Designing an antibody Fv against a Cytophagales response regulator

The target is a response regulator from Cytophagales, possibly a single domain of it.

Target sequence: MLDKPFKVFLVDDDPFCRQLMEQAIRGLDFQDVHSFDNGAACLDALIDEPDIIFLDQMMGSVSGTDALKAIKRFNPDIYVVLVSGQQQVQVAVDSLKYGAFDYVVKDEQLLDRITAVLTKIGQVQELLASRQKTKSKFLSLFSL

Starting Fv, numbered sequentially along each of its VH and VL chains: VH: EVQLVESGGGLVQPGKSLKLSCEASGFIFSDNEMHWVRQAPGRGLESVAYINRDGSTTKYADAVKGRFTVSRDNAKNLLFLQMNILKSEDTAMYYCARLNILAGYWGQGTMVTVSS VL: DIQMTQSPSSLPASLGDRVTINCQASQDISKYINWYQQKPGKAPKLLIYYGRFLEDGVPSRFSGSGSGRDSSFTISSLESEDIGSYYCQQNKESLVTFGPGTKLEIK

A model of the two together, with the target as the first chain:
């Protein structure tokens, strides 16, 4: 998990939840972690090219769904994980429509859920790297 | 798809009351702050009222303060504007809107004409 | 209460022209500004949000810039479909306010 320098953004207006999540992510050896207390600040920082964004659904006047839509329009390759205080089917459905990688509920298992999501992202990245090597070998078999 | 559909406009005499409604769909209504915005014929856009997610905070333009009341029913996805003591200056197209720094969704408007 | 001014109020232009509309707030609003287009008889349509980001489906010839009290909106090459009225809107405060509008017309 540590051999890739992923930049992680963490957007949540609750300072307790934000610190808890940052500690969990750093405990998984993600060292490049930046946290924000609002969606506007996150949008200002997108030029720094984050790889992963954990995005709270409820951020003052701006919903996480609106921010998700804006982030994916800026760069569709960013893994956005929407984080919600309640299990809501409509929030999960909306996150899929706007291209979220995953949806995570803020409950007593939050740290385990974050670990699971980061593991899934790592597995996707390994598969993409493996498929690129396989495609490269396949193409070289057709060249002389 | 976000949809906002206003209703309840019409012709009304000065001093009378009218209640506007807006039905919201295609988004989680209770997660969003809502607005009423009006536009008099041939004029610019004028904010009328604001209401937060749970309806605990409301704000009004000076021109309507004390006469208009915004409310919401989150169980029914409805936004309301109660307009009392109507004046000819209140004649306008009234829009239901979901506005924030990342979003701007508007209904088609409902026309209110205040005339003797 | 944040007052918004906007210039020019009327803007005749030719197809292909670069068009700029300026907006000024009575106090610092940072980048908390949105820009709308309104066609006659239609509701406003969001074009630019948070000072510079394009709403979905908005052509790249539209842009926004500025921060603080001064913001601008630009159409790099005017097309006939761009005729209409344009409004800036502050979103720093809960009760939003709009500029008085700019009517864009083809000469």
């Amino acid at each position: 998990m540590l051999d890739k320098p992923f930049k992680v953004f963490l957007v949540d207006d609750d300072p307790f939840c934000r610190q808890l999540m940052e500690q969990a992510i750093r405990g998984l050896d993600f060292q490049d972690v930046h946290s924000f207390d609002n969606g506007a600040a996150c949008l200002d920082a997108l030029i720094d090219e984050p790889d992963i964004i954990f995005l709270d659904q409820m951020m003052g006047s701006v919903s996480g769904t609106d921010a998700l839509k804006a982030i994916k329009r800026f760069n569709p390759d960013i893994y956005v994980v929407l984080v919600s205080g309640q299990q809501q089917v409509q929030v999960a459905v909306d996150s899929l429509k706007y291209g979220a990688f995953d949806y995570v509920v803020k409950d007593e298992q939050l740290l385990d859920r974050i670990t699971a999501v980061l593991t899934k992202i790592g597995q996707v990245q390994e598969l993409l790297a493996s498929r690129q090597k396989t495609k490269s070998k396949f193409l070289s078999l057709f060249s002389l | 798809e976000v949809q906002l559909v206003e209703s309840g406009g019409g012709l009304v005499q000065p001093g009378k009351s009218l209640k506007l409604s807006c039905e919201a769909s295609g988004f989680i209504f209770s997660d969003n702050e809502m607005h009423w915005v009006r536009q008099a014929p041939g004029r610019g856009l004028e904010s009328v009222a604001y209401i937060n997610r749970d309806g605990s905070t409301t704000k009004y333009a000076d021109a309507v303060k004390g006469r208009f009341t915004v409310s919401r029913d989150n169980a029914k996805n409805l936004l309301f504007l109660q307009m009392n003591i109507l004046k000819s200056e209140d004649t306008a197209m009234y829009y239901c809107a979901r506005l924030n720094i990342l979003a701007g969704y508007w209904g088609q408007g409902t026309m209110v004409t205040v005339s003797s | 209460d944040i007052q918004m001014t906007q210039s020019p109020s009327s803007l005749p232009a030719s197809l292909g022209d670069r068009v700029t509309i300026n907006c000024q707030a009575s106090q610092d609003i940072s980048k908390y500004i949105n820009w709308y287009q309104q066609k006659p008889g239609k509701a406003p349509k969001l074009l630019i949000y948070y000072g510079r980001f394009l709403e979905d489906g908005v052509p790249s010839r539209f842009s926004g810039s500025g921060s603080g009290r001064d913001s601008s909106f630009t159409i790099s090459s005017l097309e006939s479909e761009d005729i209409g009225s344009y409004y800036c809107q502050q979103n720093k405060e809960s009760l939003v306010t709009f500029g008085p509008g700019t009517k864009l017309e083809i000469k």

All structures and binding effects here are computed predictions, not measurements.

1. Q: With VH Arg53 to Lys, VH Asn100 to Leu and VL Glu55 to Gln, is predicted binding stronger or weaker than at the start? A: Much weaker, so the starting Fv remains the working design. There, VH Arg53 hydrogen-bonds to the backbone of target Gly60, VH Asn100 to target Asp66, and the VL Glu55 backbone to target Arg73. Leucine's side chain cannot hydrogen-bond, which may matter, but the variant has no reliable pose to inspect.

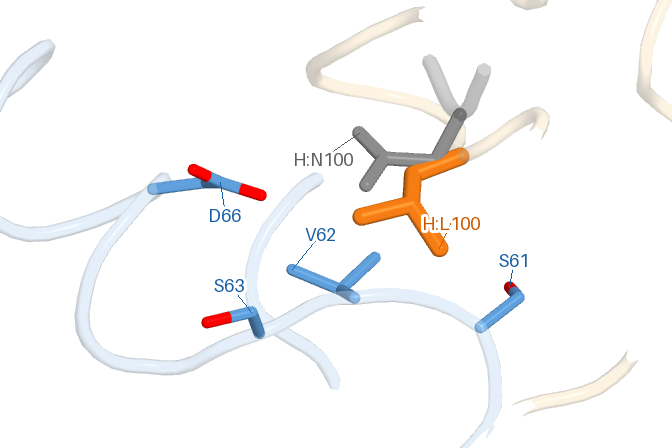
VH Asn100 to Leu near target Val62 and Asp66, with the old side chain gray, the new one orange and target residues blue. The close-ups each come from a single predicted structure, whose polar contacts are dashed; some don't hold up in repeat predictions, and the text doesn't count them.

2. Q: Could VH Arg53 to Tyr, VH Leu102 to Ala and VL Glu55 to Asp cost the binder some grip? A: Yes, the modelled grip loosens, and the swaps are dropped. VH Tyr53 still touches target Met58 but loses the Gly60 bond. VH Leu102 packs against target Leu43, Val62, Asp66 and Ala67, whereas the small alanine reaches only Asp66. VL Asp55 keeps the backbone bond. Which change matters most is unresolved.

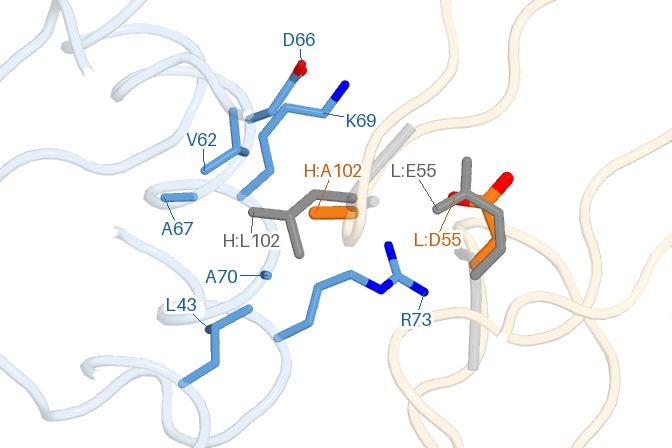
VH Leu102 to Ala and VL Glu55 to Asp, with target Leu43, Val62, Asp66 and Arg73.

3. Q: Do VH Arg98 to Gln and VL Asp56 to Arg hurt binding? A: Yes, predicted binding suffers badly, and the working design stays. No trustworthy pose emerges, but charge suggests two explanations. Neutral glutamine cannot reproduce the salt bridge from VH Arg98 to target Asp66, and VL Arg56 would put a positive charge beside target Arg73.

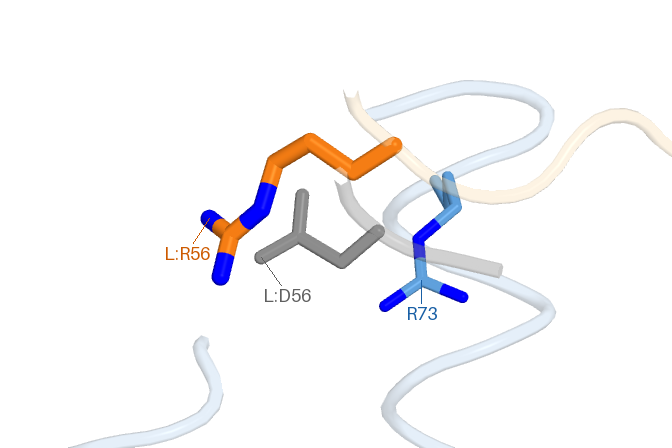
VL Asp56 to Arg beside target Arg73.

4. Q: Do VH Ile28 to Leu, VL Tyr50 to Gln, VL Phe53 to Trp and VL Leu54 to Gly make a stronger or weaker binder? A: A far weaker one by prediction, with no dependable pose, so none is kept. In the working design, VL Tyr50 packs on target Ala40 and hydrogen-bonds to Asp44, while VL Phe53 rests on target Leu43. Losing one ring and enlarging the other might spoil that fit.

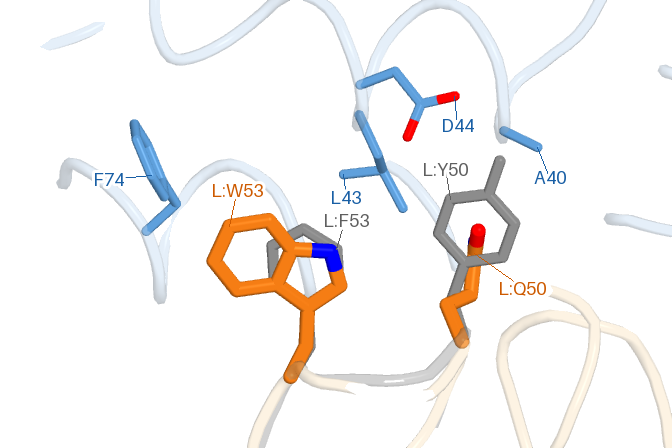
VL Tyr50 to Gln and Phe53 to Trp, laid onto the earlier pose near target Ala40, Leu43, Asp44 and Phe74.

5. Q: Could VL Leu54 to Val and VL Asp56 to Glu loosen the grip? A: No, the computed grip stays about as before, and the working design stands. VL Val54 keeps the hydrogen bond to target Arg73, as suits a bond made by the backbone. VL Glu56 preserves both the negative charge and the packing on Arg73.

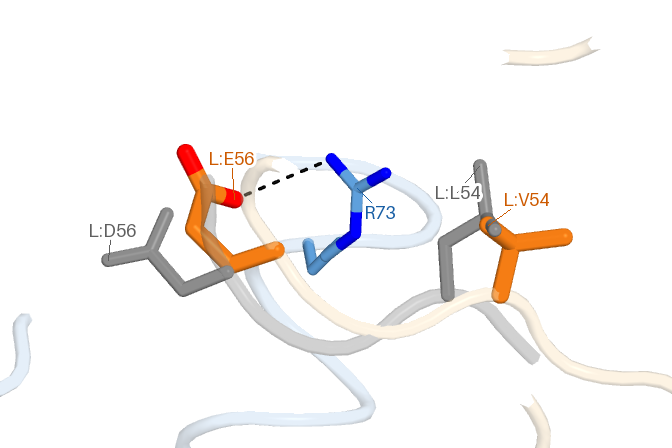
VL Asp56 to Glu and Leu54 to Val beside target Arg73.

6. Q: Do VH Asn100 to Asp, VH Leu102 to Asn, VL Tyr50 to Ala and VL Asp56 to Trp hurt binding? A: Yes, severely in the prediction, and all are discarded. With no reliable pose, causes are guesses. VH Asp100 would face the like charge of target Asp66, and VL Ala50 lacks the ring and hydroxyl that engage target Ala40 and Asp44.

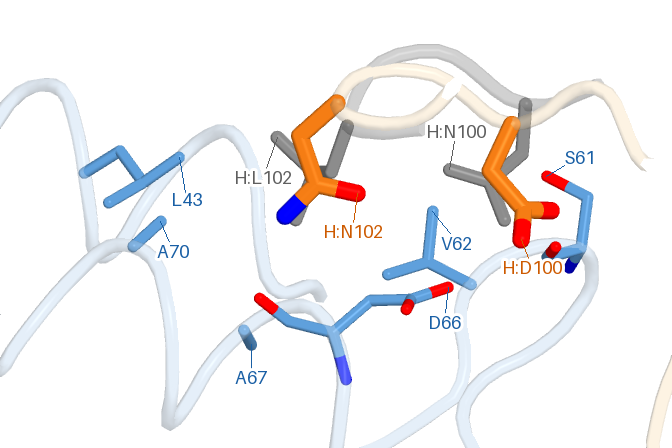
VH Leu102 to Asn and Asn100 to Asp, laid onto the earlier pose near target Leu43, Val62 and Asp66.

7. Q: Is the variant with VH Gly26 to Leu and VH Ile28 to Leu stronger or weaker? A: Stronger, as predicted, and it becomes the working design. In CDR-H1, Gly26 has no steady contact, but Leu26 hydrogen-bonds through its backbone to target Gln90. VH Leu28 keeps the hydrophobic contact with target Val91 and trades Gln90 for Gln88. Farther off, VL Glu55 gains a salt bridge to target Lys69. The loop may simply sit better, though neither swap earns the credit alone.

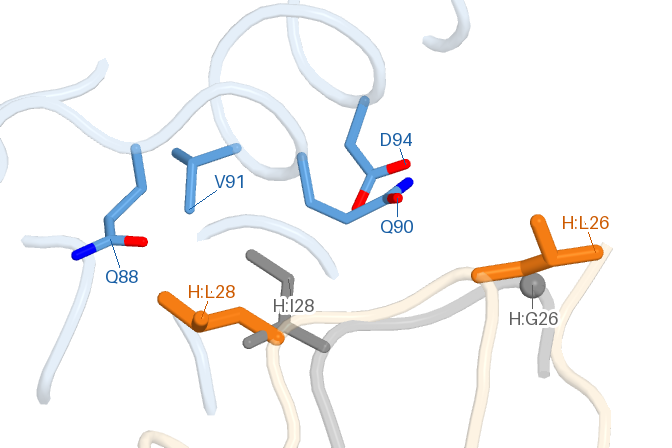
VH Ile28 to Leu and Gly26 to Leu near target Gln88, Gln90 and Val91.

8. Q: Could VH Leu102 to Ala, VL Phe53 to Leu and VL Asp56 to Tyr cost some grip? A: No, the modelled grip tightens, and all three carry forward. VL Phe53 only grazes target Leu43 and Phe74, whereas leucine settles against Ala70, Arg73 and Phe74. VL Tyr56 gives up a salt bridge to target Arg73 but packs on it and on Tyr98. VH Ala102 again sheds packing, yet now its backbone bonds to target Lys69, and VH Ile101 reaches target Leu43. Since step 2 includes the same alanine, its value may depend on the accompanying swaps.

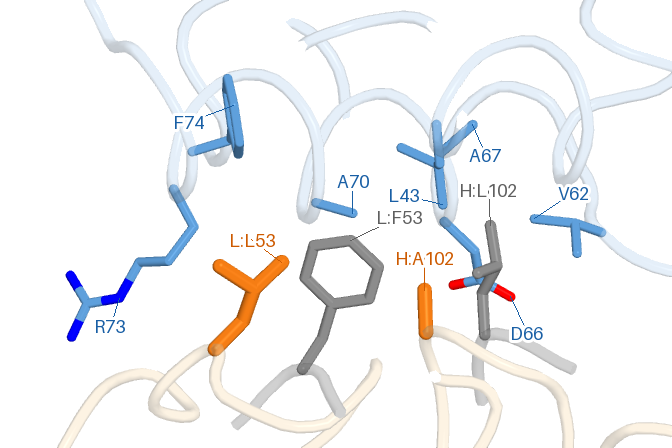
VH Leu102 to Ala and VL Phe53 to Leu, with target Asp66, Ala70, Arg73 and Phe74.

9. Q: Do VH Leu28 to Ile, VH Arg98 to Tyr, VL Leu53 to Phe and VL Leu54 to Glu hurt binding? A: Yes, computed binding falls sharply, no credible pose appears, and the working design stays. Two swaps undo adopted leucines. As in step 3, VH Arg98 loses the charge that pairs with target Asp66, a plausible shared cause, though never tested alone.

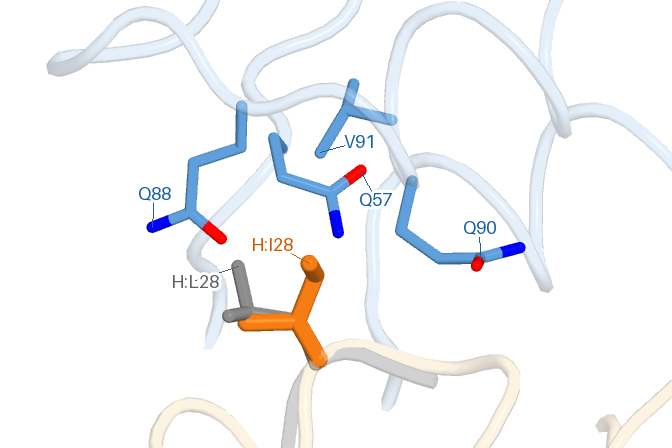
VH Leu28 to Ile near target Gln88, Gln90 and Val91.

10. Q: Do VH Arg53 to His, VL Tyr32 to His, VL Tyr49 to Met and VL Arg52 to Phe give a stronger or weaker binder? A: A stronger one in the model, and it is the new working design. Flexible VL Met49, a framework residue, adds target Arg73 to the tyrosine's contacts with Lys69 and Ala70. VL Phe52 touches target Phe74 as arginine does, perhaps more suitably for an aromatic partner. VL His32 retains the hydrogen bond to target Asp44. VH His53 loses arginine's bond to the target Met59 backbone and only brushes Met58, so that bond seems dispensable.

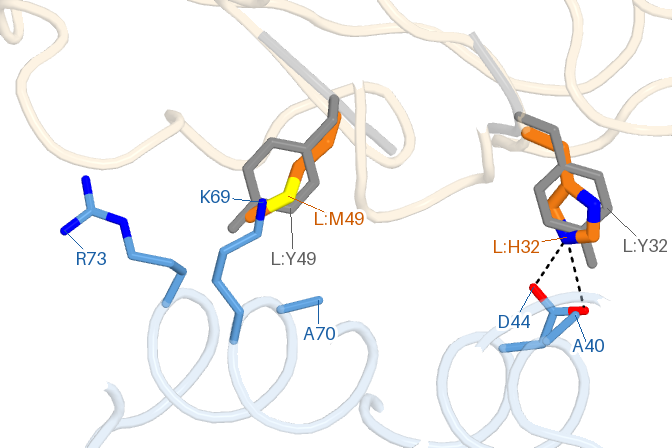
VL Tyr49 to Met and Tyr32 to His, with target Asp44, Lys69, Ala70 and Arg73.

11. Q: Could VH Phe27 to Leu and VH Leu28 to Arg loosen the grip? A: Yes, the predicted grip slackens, and neither is kept. VH Leu27 packs more fully on target Gln90, and VH Arg28 gains a hydrogen bond to target Thr65 and a salt bridge to Asp94. However, position 28 leaves target Gln88, VH Leu26 loses its Gln90 bond, and VH Asp31 leaves target Met58. The new polar contacts apparently fail to repay those losses.

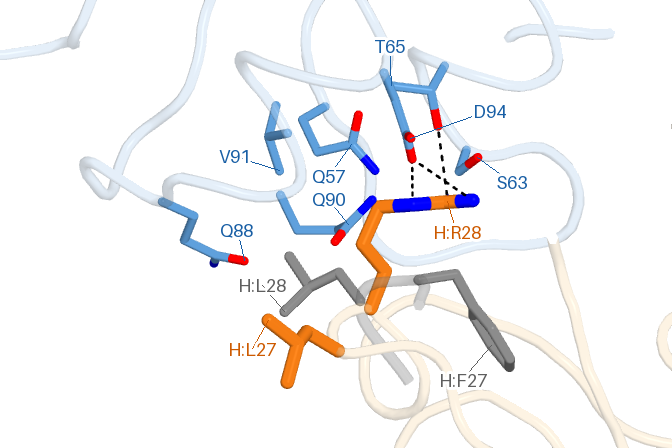
VH Leu28 to Arg and Phe27 to Leu near target Thr65, Gln88, Gln90 and Asp94.

12. Q: Do VL Leu53 to Arg and VL Tyr56 to Phe hurt binding? A: Yes, heavily by prediction, leaving no convincing pose and the working design unchanged. VL Leu53 lies on hydrophobic target Ala70 and Phe74, near Arg73, probably a poor place for positive charge. VL Tyr56, which packs on target Lys69, Arg73 and Tyr98, loses only its hydroxyl, but may also contribute.

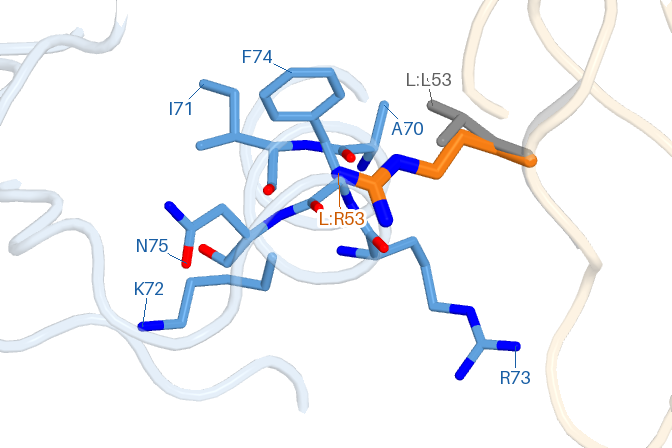
VL Leu53 to Arg, laid onto the earlier pose near target Ala70, Arg73 and Phe74.

13. Q: With VH Phe27 to Ile, VH Leu28 to Asp and VH Asp31 to Leu, is binding stronger or weaker? A: Far weaker in the model, so these are dropped. VH Ile27 packs on target Gln88 and Gln90, but charged VH Asp28 abandons Gln88 and Val91, merely skimming Ser63 and Thr65. VH Leu31 touches target Gln57 without aspartate's hydrogen bond. The backbone bonds from VH Leu26 and Ala102 also vanish, suggesting a wider disturbance.

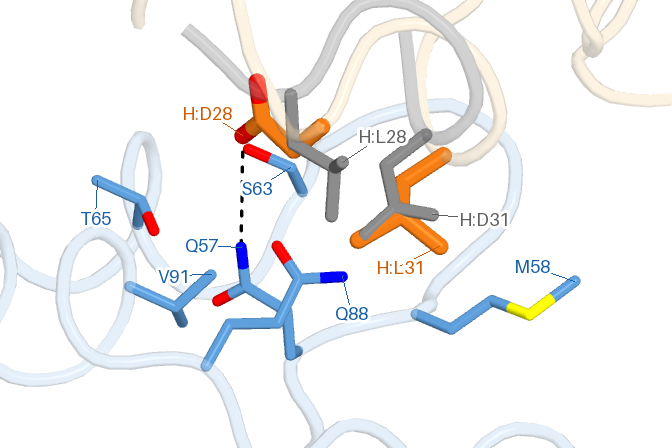
VH Asp31 to Leu and Leu28 to Asp near target Gln57, Met58, Gln88 and Val91.

14. Q: Could VL Leu53 to Ile and VL Tyr56 to Ser cost some grip? A: Yes, the computed grip loosens, and both are set aside. VL Ile53 keeps target Ala70 but trades Phe74 for Arg73. Small VL Ser56 scarcely reaches target Arg73 and loses Lys69 and Tyr98. Neighbouring VL Met49 and Glu55 each lose a packing contact too, so reduced coverage of this patch is a likely explanation.

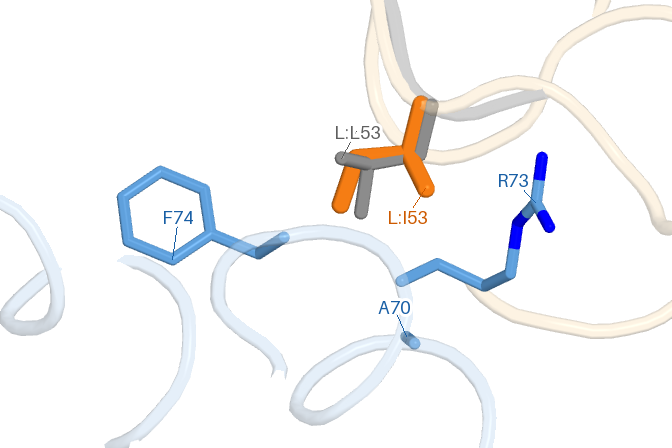
VL Leu53 to Ile near target Ala70, Arg73 and Phe74.

The best design is that of step 10, which includes the swaps from steps 7 and 8 and is predicted to bind far better than the start.

Final sequence: VH: EVQLVESGGGLVQPGKSLKLSCEASLFLFSDNEMHWVRQAPGRGLESVAYINHDGSTTKYADAVKGRFTVSRDNAKNLLFLQMNILKSEDTAMYYCARLNIAAGYWGQGTMVTVSS VL: DIQMTQSPSSLPASLGDRVTINCQASQDISKHINWYQQKPGKAPKLLIMYGFLLEYGVPSRFSGSGSGRDSSFTISSLESEDIGSYYCQQNKESLVTFGPGTKLEIK

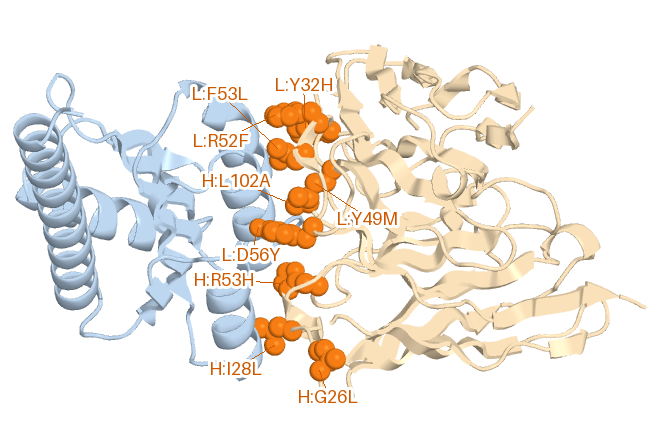
The final complex, with the target pale blue, the binder pale orange and side chains that differ from the start as orange spheres.

What does this target want? Although no swap is tested alone, the predictions favor polar partners for its acidic residues: VH Arg98 and Asn100 at target Asp66, and VL Tyr50 and His32 at target Asp44. Between these, hydrophobic VH Ile101 covers target Ala40, Leu43 and Val62.

Along the target helix from Lys69 to Phe74, they favor broad packing by VL Met49, Phe52, Leu53 and Tyr56, with acidic VL Glu55 at Lys69 and backbone bonds from VH Ala102 and VL Leu54. In CDR-H1, they favor Leu26 with its backbone bonded to target Gln90, Leu28 against target Gln88 and Val91, and Asp31 bonded to target Gln57.

The predictions argue against replacing VH Arg98, VH Asn100 or VL Tyr50, putting charge at VH 28, placing arginine at VL 53 or 56, or shrinking VL 56 to serine.